Mutating a minibinder against an NAD(P)H-dependent FMN reductase

The surface that the binder covered comprised a strand, the helices flanking it and several loops, with hydrophobic side chains set among polar and charged ones. It belonged to an NAD(P)H-dependent FMN reductase from Bacteroidota, possibly one domain of the full protein. All structures and binding effects described here came from computer prediction, with no laboratory testing.

Target sequence: MKIVIILSAIREERKSQSLAIFLLNKMNERVSTELIDLQEINLPAFGTKLESHQNIEQIRHILIKSDGIIFISPEYHQTYTSTLKNMVEYYWAEFSKKPIGVVTTSAGKLGGVQASIHLQSLVLGLGAYPVPTRLLIPEIQNAFNEKNEPVNSDIEKNTEYFIDEFLDFAAVLYQDKRNKRVIS

Starting binder: SRIEIVIIRLERLPNGNTRVTVIVIRISPDGEDVTIDEYTAEAKPGDSLVAIVRALIAEARAR

Predicted structure:
Amino acid sequence: MKIVIILSAIREERKSQSLAIFLLNKMNERVSTELIDLQEINLPAFGTKLESHQNIEQIRHILIKSDGIIFISPEYHQTYTSTLKNMVEYYWAEFSKKPIGVVTTSAGKLGGVQASIHLQSLVLGLGAYPVPTRLLIPEIQNAFNEKNEPVNSDIEKNTEYFIDEFLDFAAVLYQDKRNKRVIS
Amino acid sequence: SRIEIVIIRLERLPNGNTRVTVIVIRISPDGEDVTIDEYTAEAKPGDSLVAIVRALIAEARAR
Repeated sequence: MKIVIILSAIREERKSQSLAIFLLNKMNERVSTELIDLQEINLPAFGTKLESHQNIEQIRHILIKSDGIIFISPEYHQTYTSTLKNMVEYYWAEFSKKPIGVVTTSAGKLGGVQASIHLQSLVLGLGAYPVPTRLLIPEIQNAFNEKNEPVNSDIEKNTEYFIDEFLDFAAVLYQDKRNKRVIS
Repeated sequence: SRIEIVIIRLERLPNGNTRVTVIVIRISPDGEDVTIDEYTAEAKPGDSLVAIVRALIAEARAR
């Protein structure tokens, strides 16, 4: 089973990268996982260029091979980033019927709860299965130290719970796909 | 040179260290040449994985 984490951020926001790498490290204790950091990728705005689609094609291959996806987004204007929306506009069937978990961050106390709701709605719109358990990380600017460690045990416990719930959900869908291939 | 796609992988090694891999896919200005390069480092327990990832990306972008 292969999982892909997609980190979205705005140009100057780098604090969610510590969360993404912490999650990636914990996920790789359990299952093969890769991270795509959209801030480090030069995707053209959707609808502005028809040429130079090789980065789009490479991401398509990663999505096709994945059995589950995790979106990470800070909350801006009570929703997810334009960077995440721009990336998903290039794809359609690559998300279909996949388990997708949502992770949100905020500078404030609520951990991006509004963005998490909008992300779950986006997941449904992509024809995918939103994992019911979400991960909300409040006060992201203070959540991780320089060694990429959570500053308190609640962040670690909530992350481990999210991973357990995500993988339990993804495993059911993964096993169902394997059973259908064996029968046919 | 341009960096078009960055993929980050982590692998726990038997000695307890973590292999950090940054895969960089570059596209030439004319779009005809695509290269795939790997940048790796080994992190000891307690090392900053974020700092290592950023250093590998910076190394890749210096090209």

The 63-residue binder had three strands and a helix. Each design was made from the running best, initially this starting sequence, and compared with it. Mutated positions always belong to the binder.

Design 1. With V to L at position 6 and G to I at position 46, the variant was predicted to bind more weakly. Binder V6, in the first strand, had packed against target E40, while loop residue G46 had no steady contact. The variant could not be placed confidently, and either larger side chain might have been responsible.

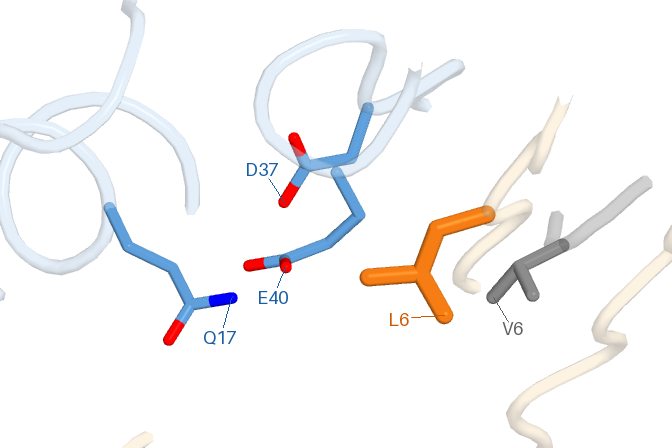
V to L at position 6 near target Q17, D37 and E40, with the old side chain gray, the new one orange and target residues blue. Throughout, dashed lines are the polar contacts of just the one model drawn; only those that persist from model to model count as bonds in the text.

Design 2. For R to E at position 12 and I to V at position 57, modelled binding got worse. Binder R12 had formed a salt bridge with target E29, and helix residue I57 had packed against target E40. Charge repulsion or reduced packing could have been the cause, but no reliable pose emerged.

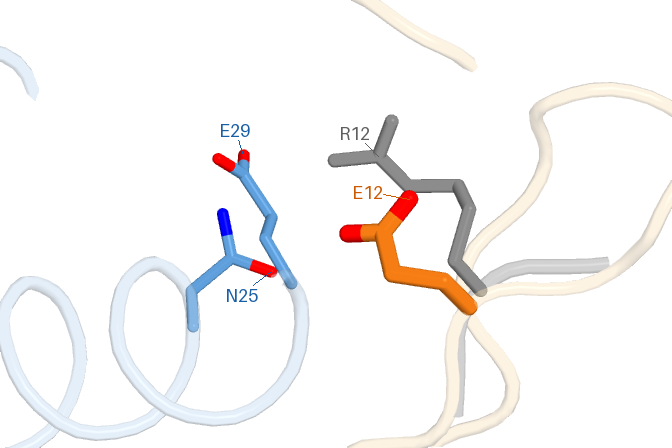
R to E at position 12, laid onto the earlier pose, with target N25 and E29.

Design 3. The predicted effect of E to V at position 4, V to Q at position 6 and R to H at position 61 was weaker binding. The original residues had met target N55 through position 4 and target E40 through the other two. Histidine would poorly replace the salt bridge of binder R61, although the uncertain pose left the cause open.

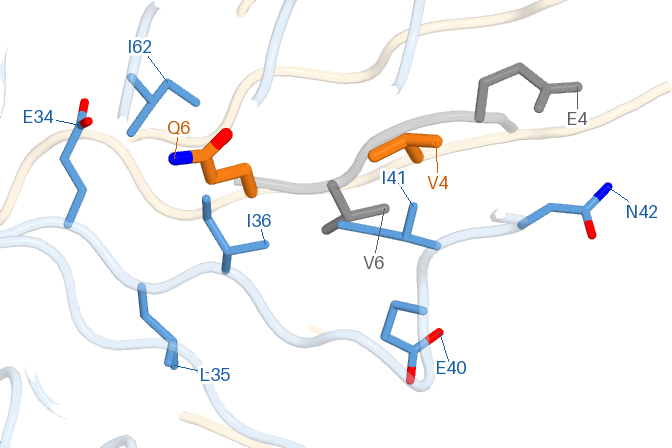
V to Q at position 6 and E to V at position 4, laid onto the earlier pose, with target I36, E40 and I41.

Design 4. With E to D at position 4, S to L at position 48 and R to H at position 54, affinity was expected to fall. Binder E4 had rested on target N55, S48 had grazed target K147, and R54 had hydrogen-bonded to target Q17 and the R14 backbone. No dependable pose showed which mutation mattered.

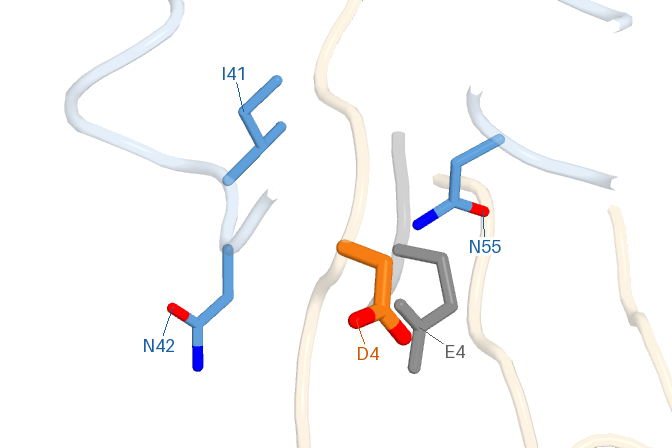
E to D at position 4, with target I41, N42 and N55.

Design 5. The variant with I to T at position 25, G to W at position 46 and V to I at position 50 was predicted to engage the target less strongly than the running best. Binder I25, in the second strand, had packed against target Q58, and helix residue V50 against target S18, I21 and N148. Crowding was possible, but the binder's placement was too uncertain to tell.

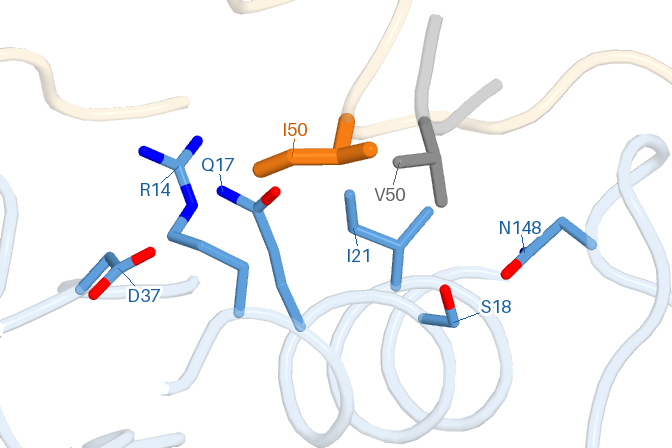
V to I at position 50, laid onto the earlier pose, with target S18, I21 and N148.

Design 6. All told, V to N at position 53 gave weaker predicted binding. Binder V53 had packed from the helix against target I21, and the variant had no convincing pose. A polar amide probably suited this hydrophobic contact poorly.

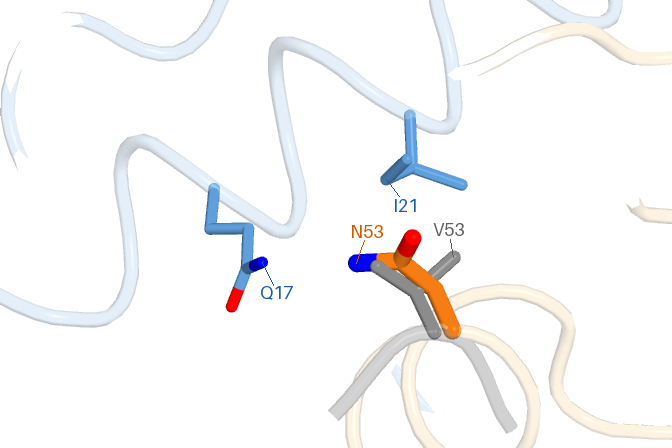
V to N at position 53, with target Q17 and I21.

Design 7. When it came to S to D at position 48, computed binding got better. In the loop before the binder's helix, serine had only brushed target K147. Aspartate packed against target K147 and N148 and hydrogen-bonded to N148, and its negative charge plausibly suited the lysine. This became the running best.

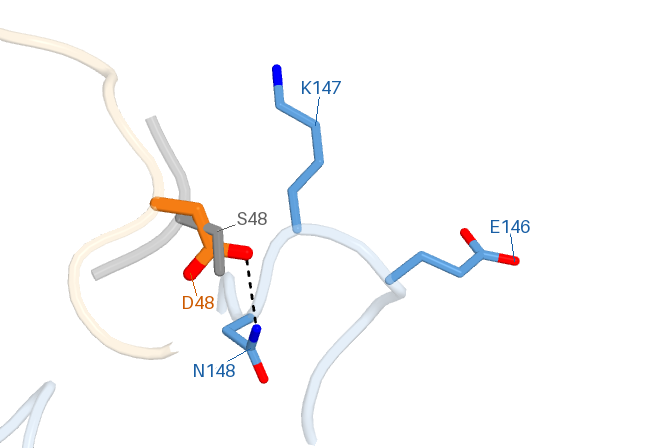
S to D at position 48, with target E146, K147 and N148.

Design 8. The predicted effect of D to N at position 48 was weaker binding. Asparagine kept the packing against target K147 and N148, along with the hydrogen bond. The contacts therefore did not explain the loss, which suggested that the charge itself helped.

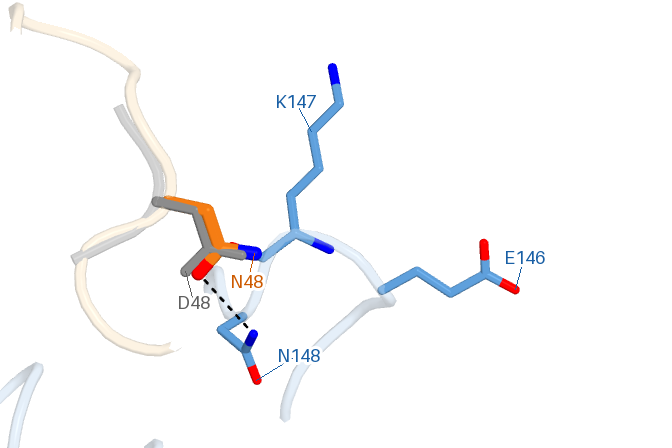
D to N at position 48, with target E146, K147 and N148.

Design 9. With E to I at position 4 and I to A at position 5, affinity was expected to rise sharply. Binder I4 traded glutamate's hydrogen bond to target N55 for packing against target Q54 and N55. Binder A5 just reached target I41, whereas isoleucine had packed against target I41, N55 and Q58. Less bulk may have let the strand settle, though neither mutation was tried alone. Both entered the running best.

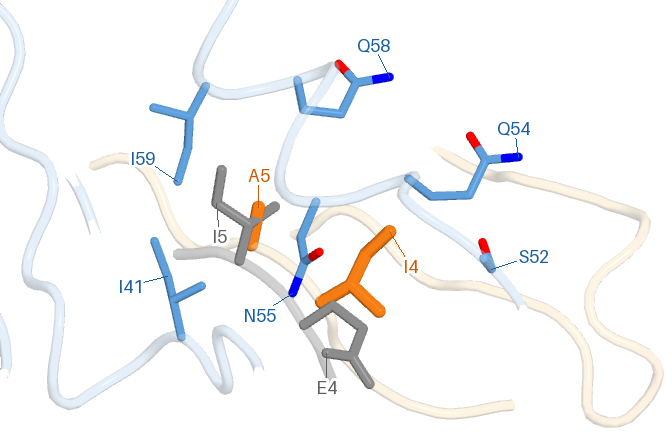
E to I at position 4 and I to A at position 5, with target I41, Q54, N55 and Q58.

Design 10. The variant with D to P at position 48 was predicted to engage the target far less strongly than the running best. Proline lost the packing and hydrogen bond with target N148 and scarcely reached target K147. Its uncharged, rigid ring may also have strained the loop.

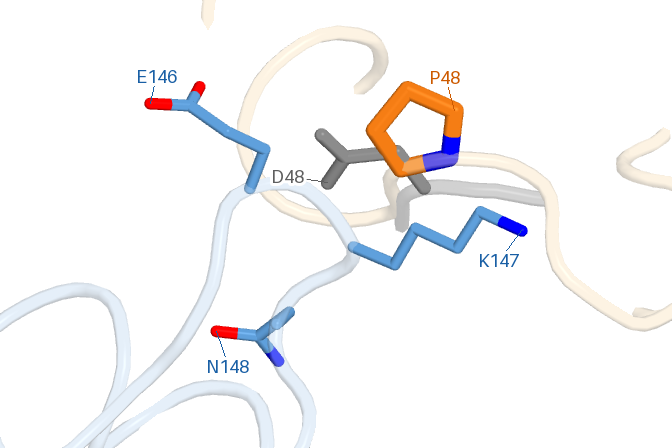
D to P at position 48, with target E146, K147 and N148.

Design 11. Together, E to K at position 32, A to E at position 51 and I to V at position 52 gave stronger predicted binding. Binder K32 grazed target Q54, E51 grazed target N148 as alanine had, and position 52 still lacked steady contact. Elsewhere, binder I4 left target Q54, while V6 gained a backbone hydrogen bond with target D37 and packing against target D37 and I41. The benefit thus seemed indirect, perhaps from better strand pairing. All three mutations entered the running best.

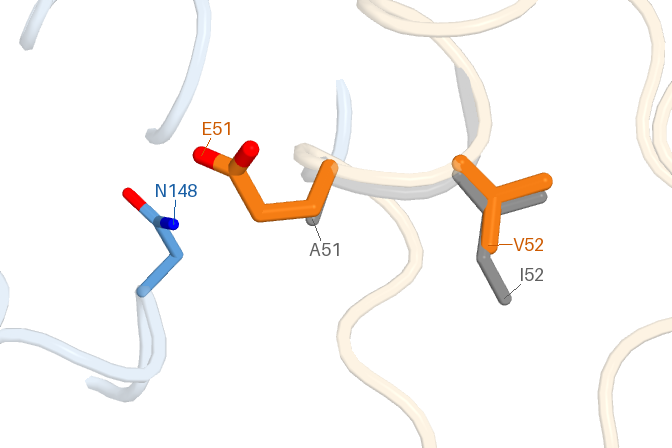
A to E at position 51 and I to V at position 52, with target N148.

Design 12. For L to K at position 10, modelled binding got much worse. Binder L10, in the first strand, had packed against target L24 and N25, and the variant could not be positioned reliably. Placing a charge against that hydrophobic leucine was probably costly.

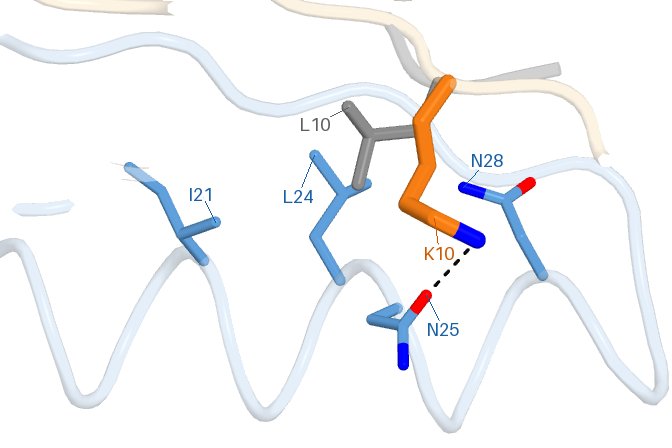
L to K at position 10, with target I21, L24, N25 and N28.

Design 13. The computed effect of I to D at position 8 and R to D at position 54 was far weaker binding. Binder I8 had paired its backbone with target L35 and packed against target L24, L35 and D37. No trustworthy pose remained. Aspartate would suit neither those leucines nor that acid, but losing the hydrogen bonds of binder R54 could also have contributed.

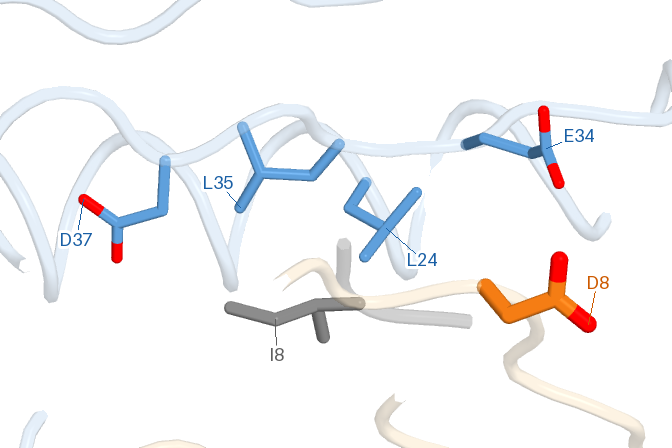
I to D at position 8, laid onto the earlier pose, with target L24, E34, L35 and D37.

Design 14. With V to M at position 50 and I to Y at position 57, affinity was expected to fall steeply. Binder V50 had fitted against target S18, I21 and N148, and I57 against target E40. Either larger replacement might have pushed the helix away, though the model offered no firm pose.

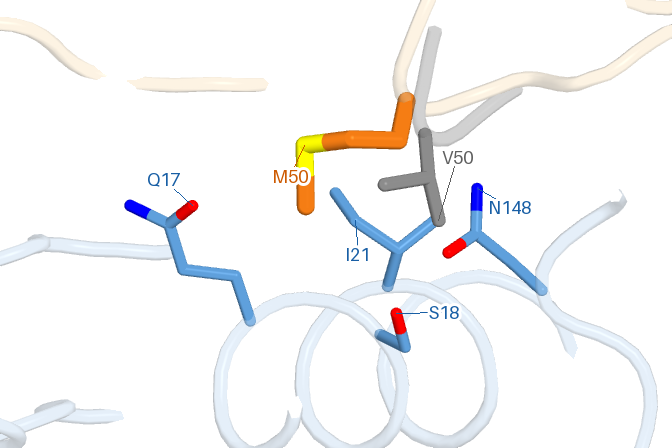
V to M at position 50, with target Q17, S18, I21 and N148.

Design 15. The variant with I to F at position 36 was predicted to engage the target far less strongly than the running best. Both residues, in the binder's third strand, only skimmed target Q58. Despite new packing by binder I4 and R54, V6 lost its backbone bond to target D37 and its packing against target D37 and I41. The ring may have shifted the binder's sheet.

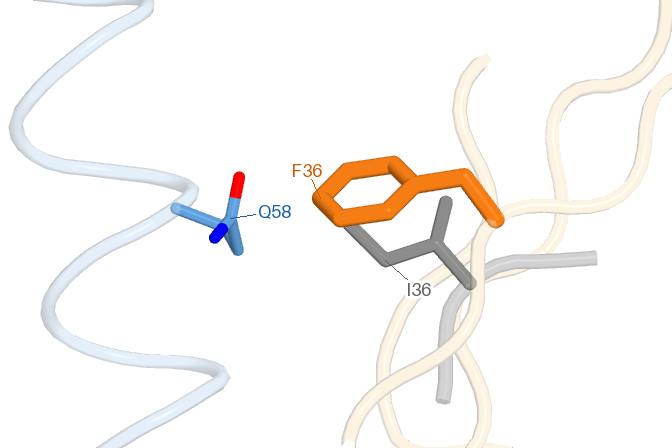
I to F at position 36, with target Q58.

Design 16. All told, R to H at position 54 and I to L at position 57 gave much weaker predicted binding. Binder H54 kept the hydrogen bond to target Q17 but lost the one to the R14 backbone, and L57 hardly reached target E40. Binder V6 again lost target D37 and I41. New bonds from binder I4 to target N55 and binder R12 to target E29 apparently did not compensate.

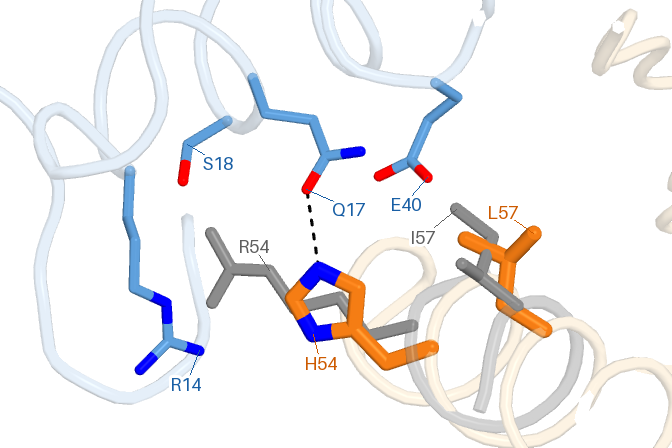
R to H at position 54 and I to L at position 57, with target R14, Q17, S18 and E40.

Design 17. When it came to R to P at position 61, computed binding got worse. Although close to the like-charged target R11, arginine had formed a salt bridge with target E40 and hydrogen-bonded to its backbone. Proline made no steady contact and may have disturbed the helix end. Binder I4 and V34 gained contacts, but V6 lost its packing against target D37, E40 and I41.

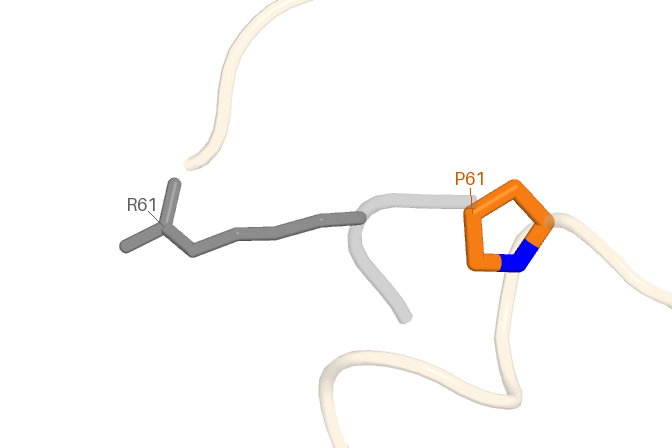
R to P at position 61, with the old binder laid onto the new pose and no target residue close enough to draw.

Design 18. The expected effect of R to Y at position 54 was weaker binding. Tyrosine packed against target Q17 and E40 and hydrogen-bonded to target D37, but gave up arginine's bonds to target Q17 and the R14 backbone. Binder V6 lost target D37 and I41. Arginine's reach and hydrogen bonding seemed to outweigh any repulsion from target R14.

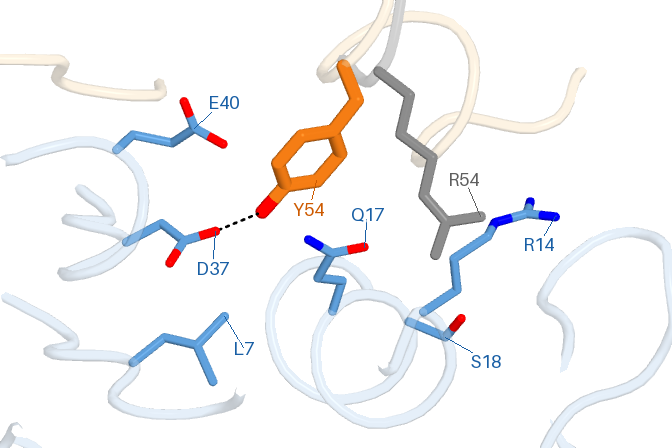
R to Y at position 54, with target R14, Q17, D37 and E40.

The overall best was design 11, carrying I4, A5, K32, D48, E51 and V52. It had a confidently modelled interface and was predicted to bind far better than the starting binder.

Final binder: SRIIAVIIRLERLPNGNTRVTVIVIRISPDGKDVTIDEYTAEAKPGDDLVEVVRALIAEARAR

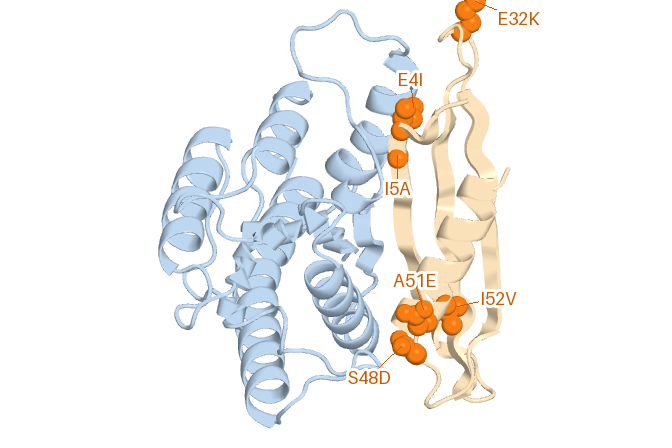
The final complex, with the target pale blue, the binder pale orange and side chains that differ from the start as orange spheres.

The predictions favored a first strand paired through binder V6 and I8 with the backbone of target D37 and L35. Hydrophobic binder I8 and L10 covered target L24, while binder I7 and R9 met target E34. At the start of that strand, isoleucine at position 4 with alanine at position 5 was preferred.

On the binder's helix, the predictions favored compact hydrophobic residues at positions 50 and 53 against target I21, isoleucine at 57 against target E40, and arginines at 54 and 61 reaching target Q17, the R14 backbone and E40. Position 48 did best with aspartate beside target K147 and N148. The evidence for positions 6, 8, 50 and 57 came only from combined mutations.

The mutations to avoid, on these predictions, were lysine at position 10, asparagine at 53, proline at 48 or 61, and aromatic rings at 36 or 54. Even a residue that hardly touched the target could matter, since the phenylalanine variant at position 36, like several others predicted to bind more weakly, had lost the contacts of binder V6 with target D37 and I41.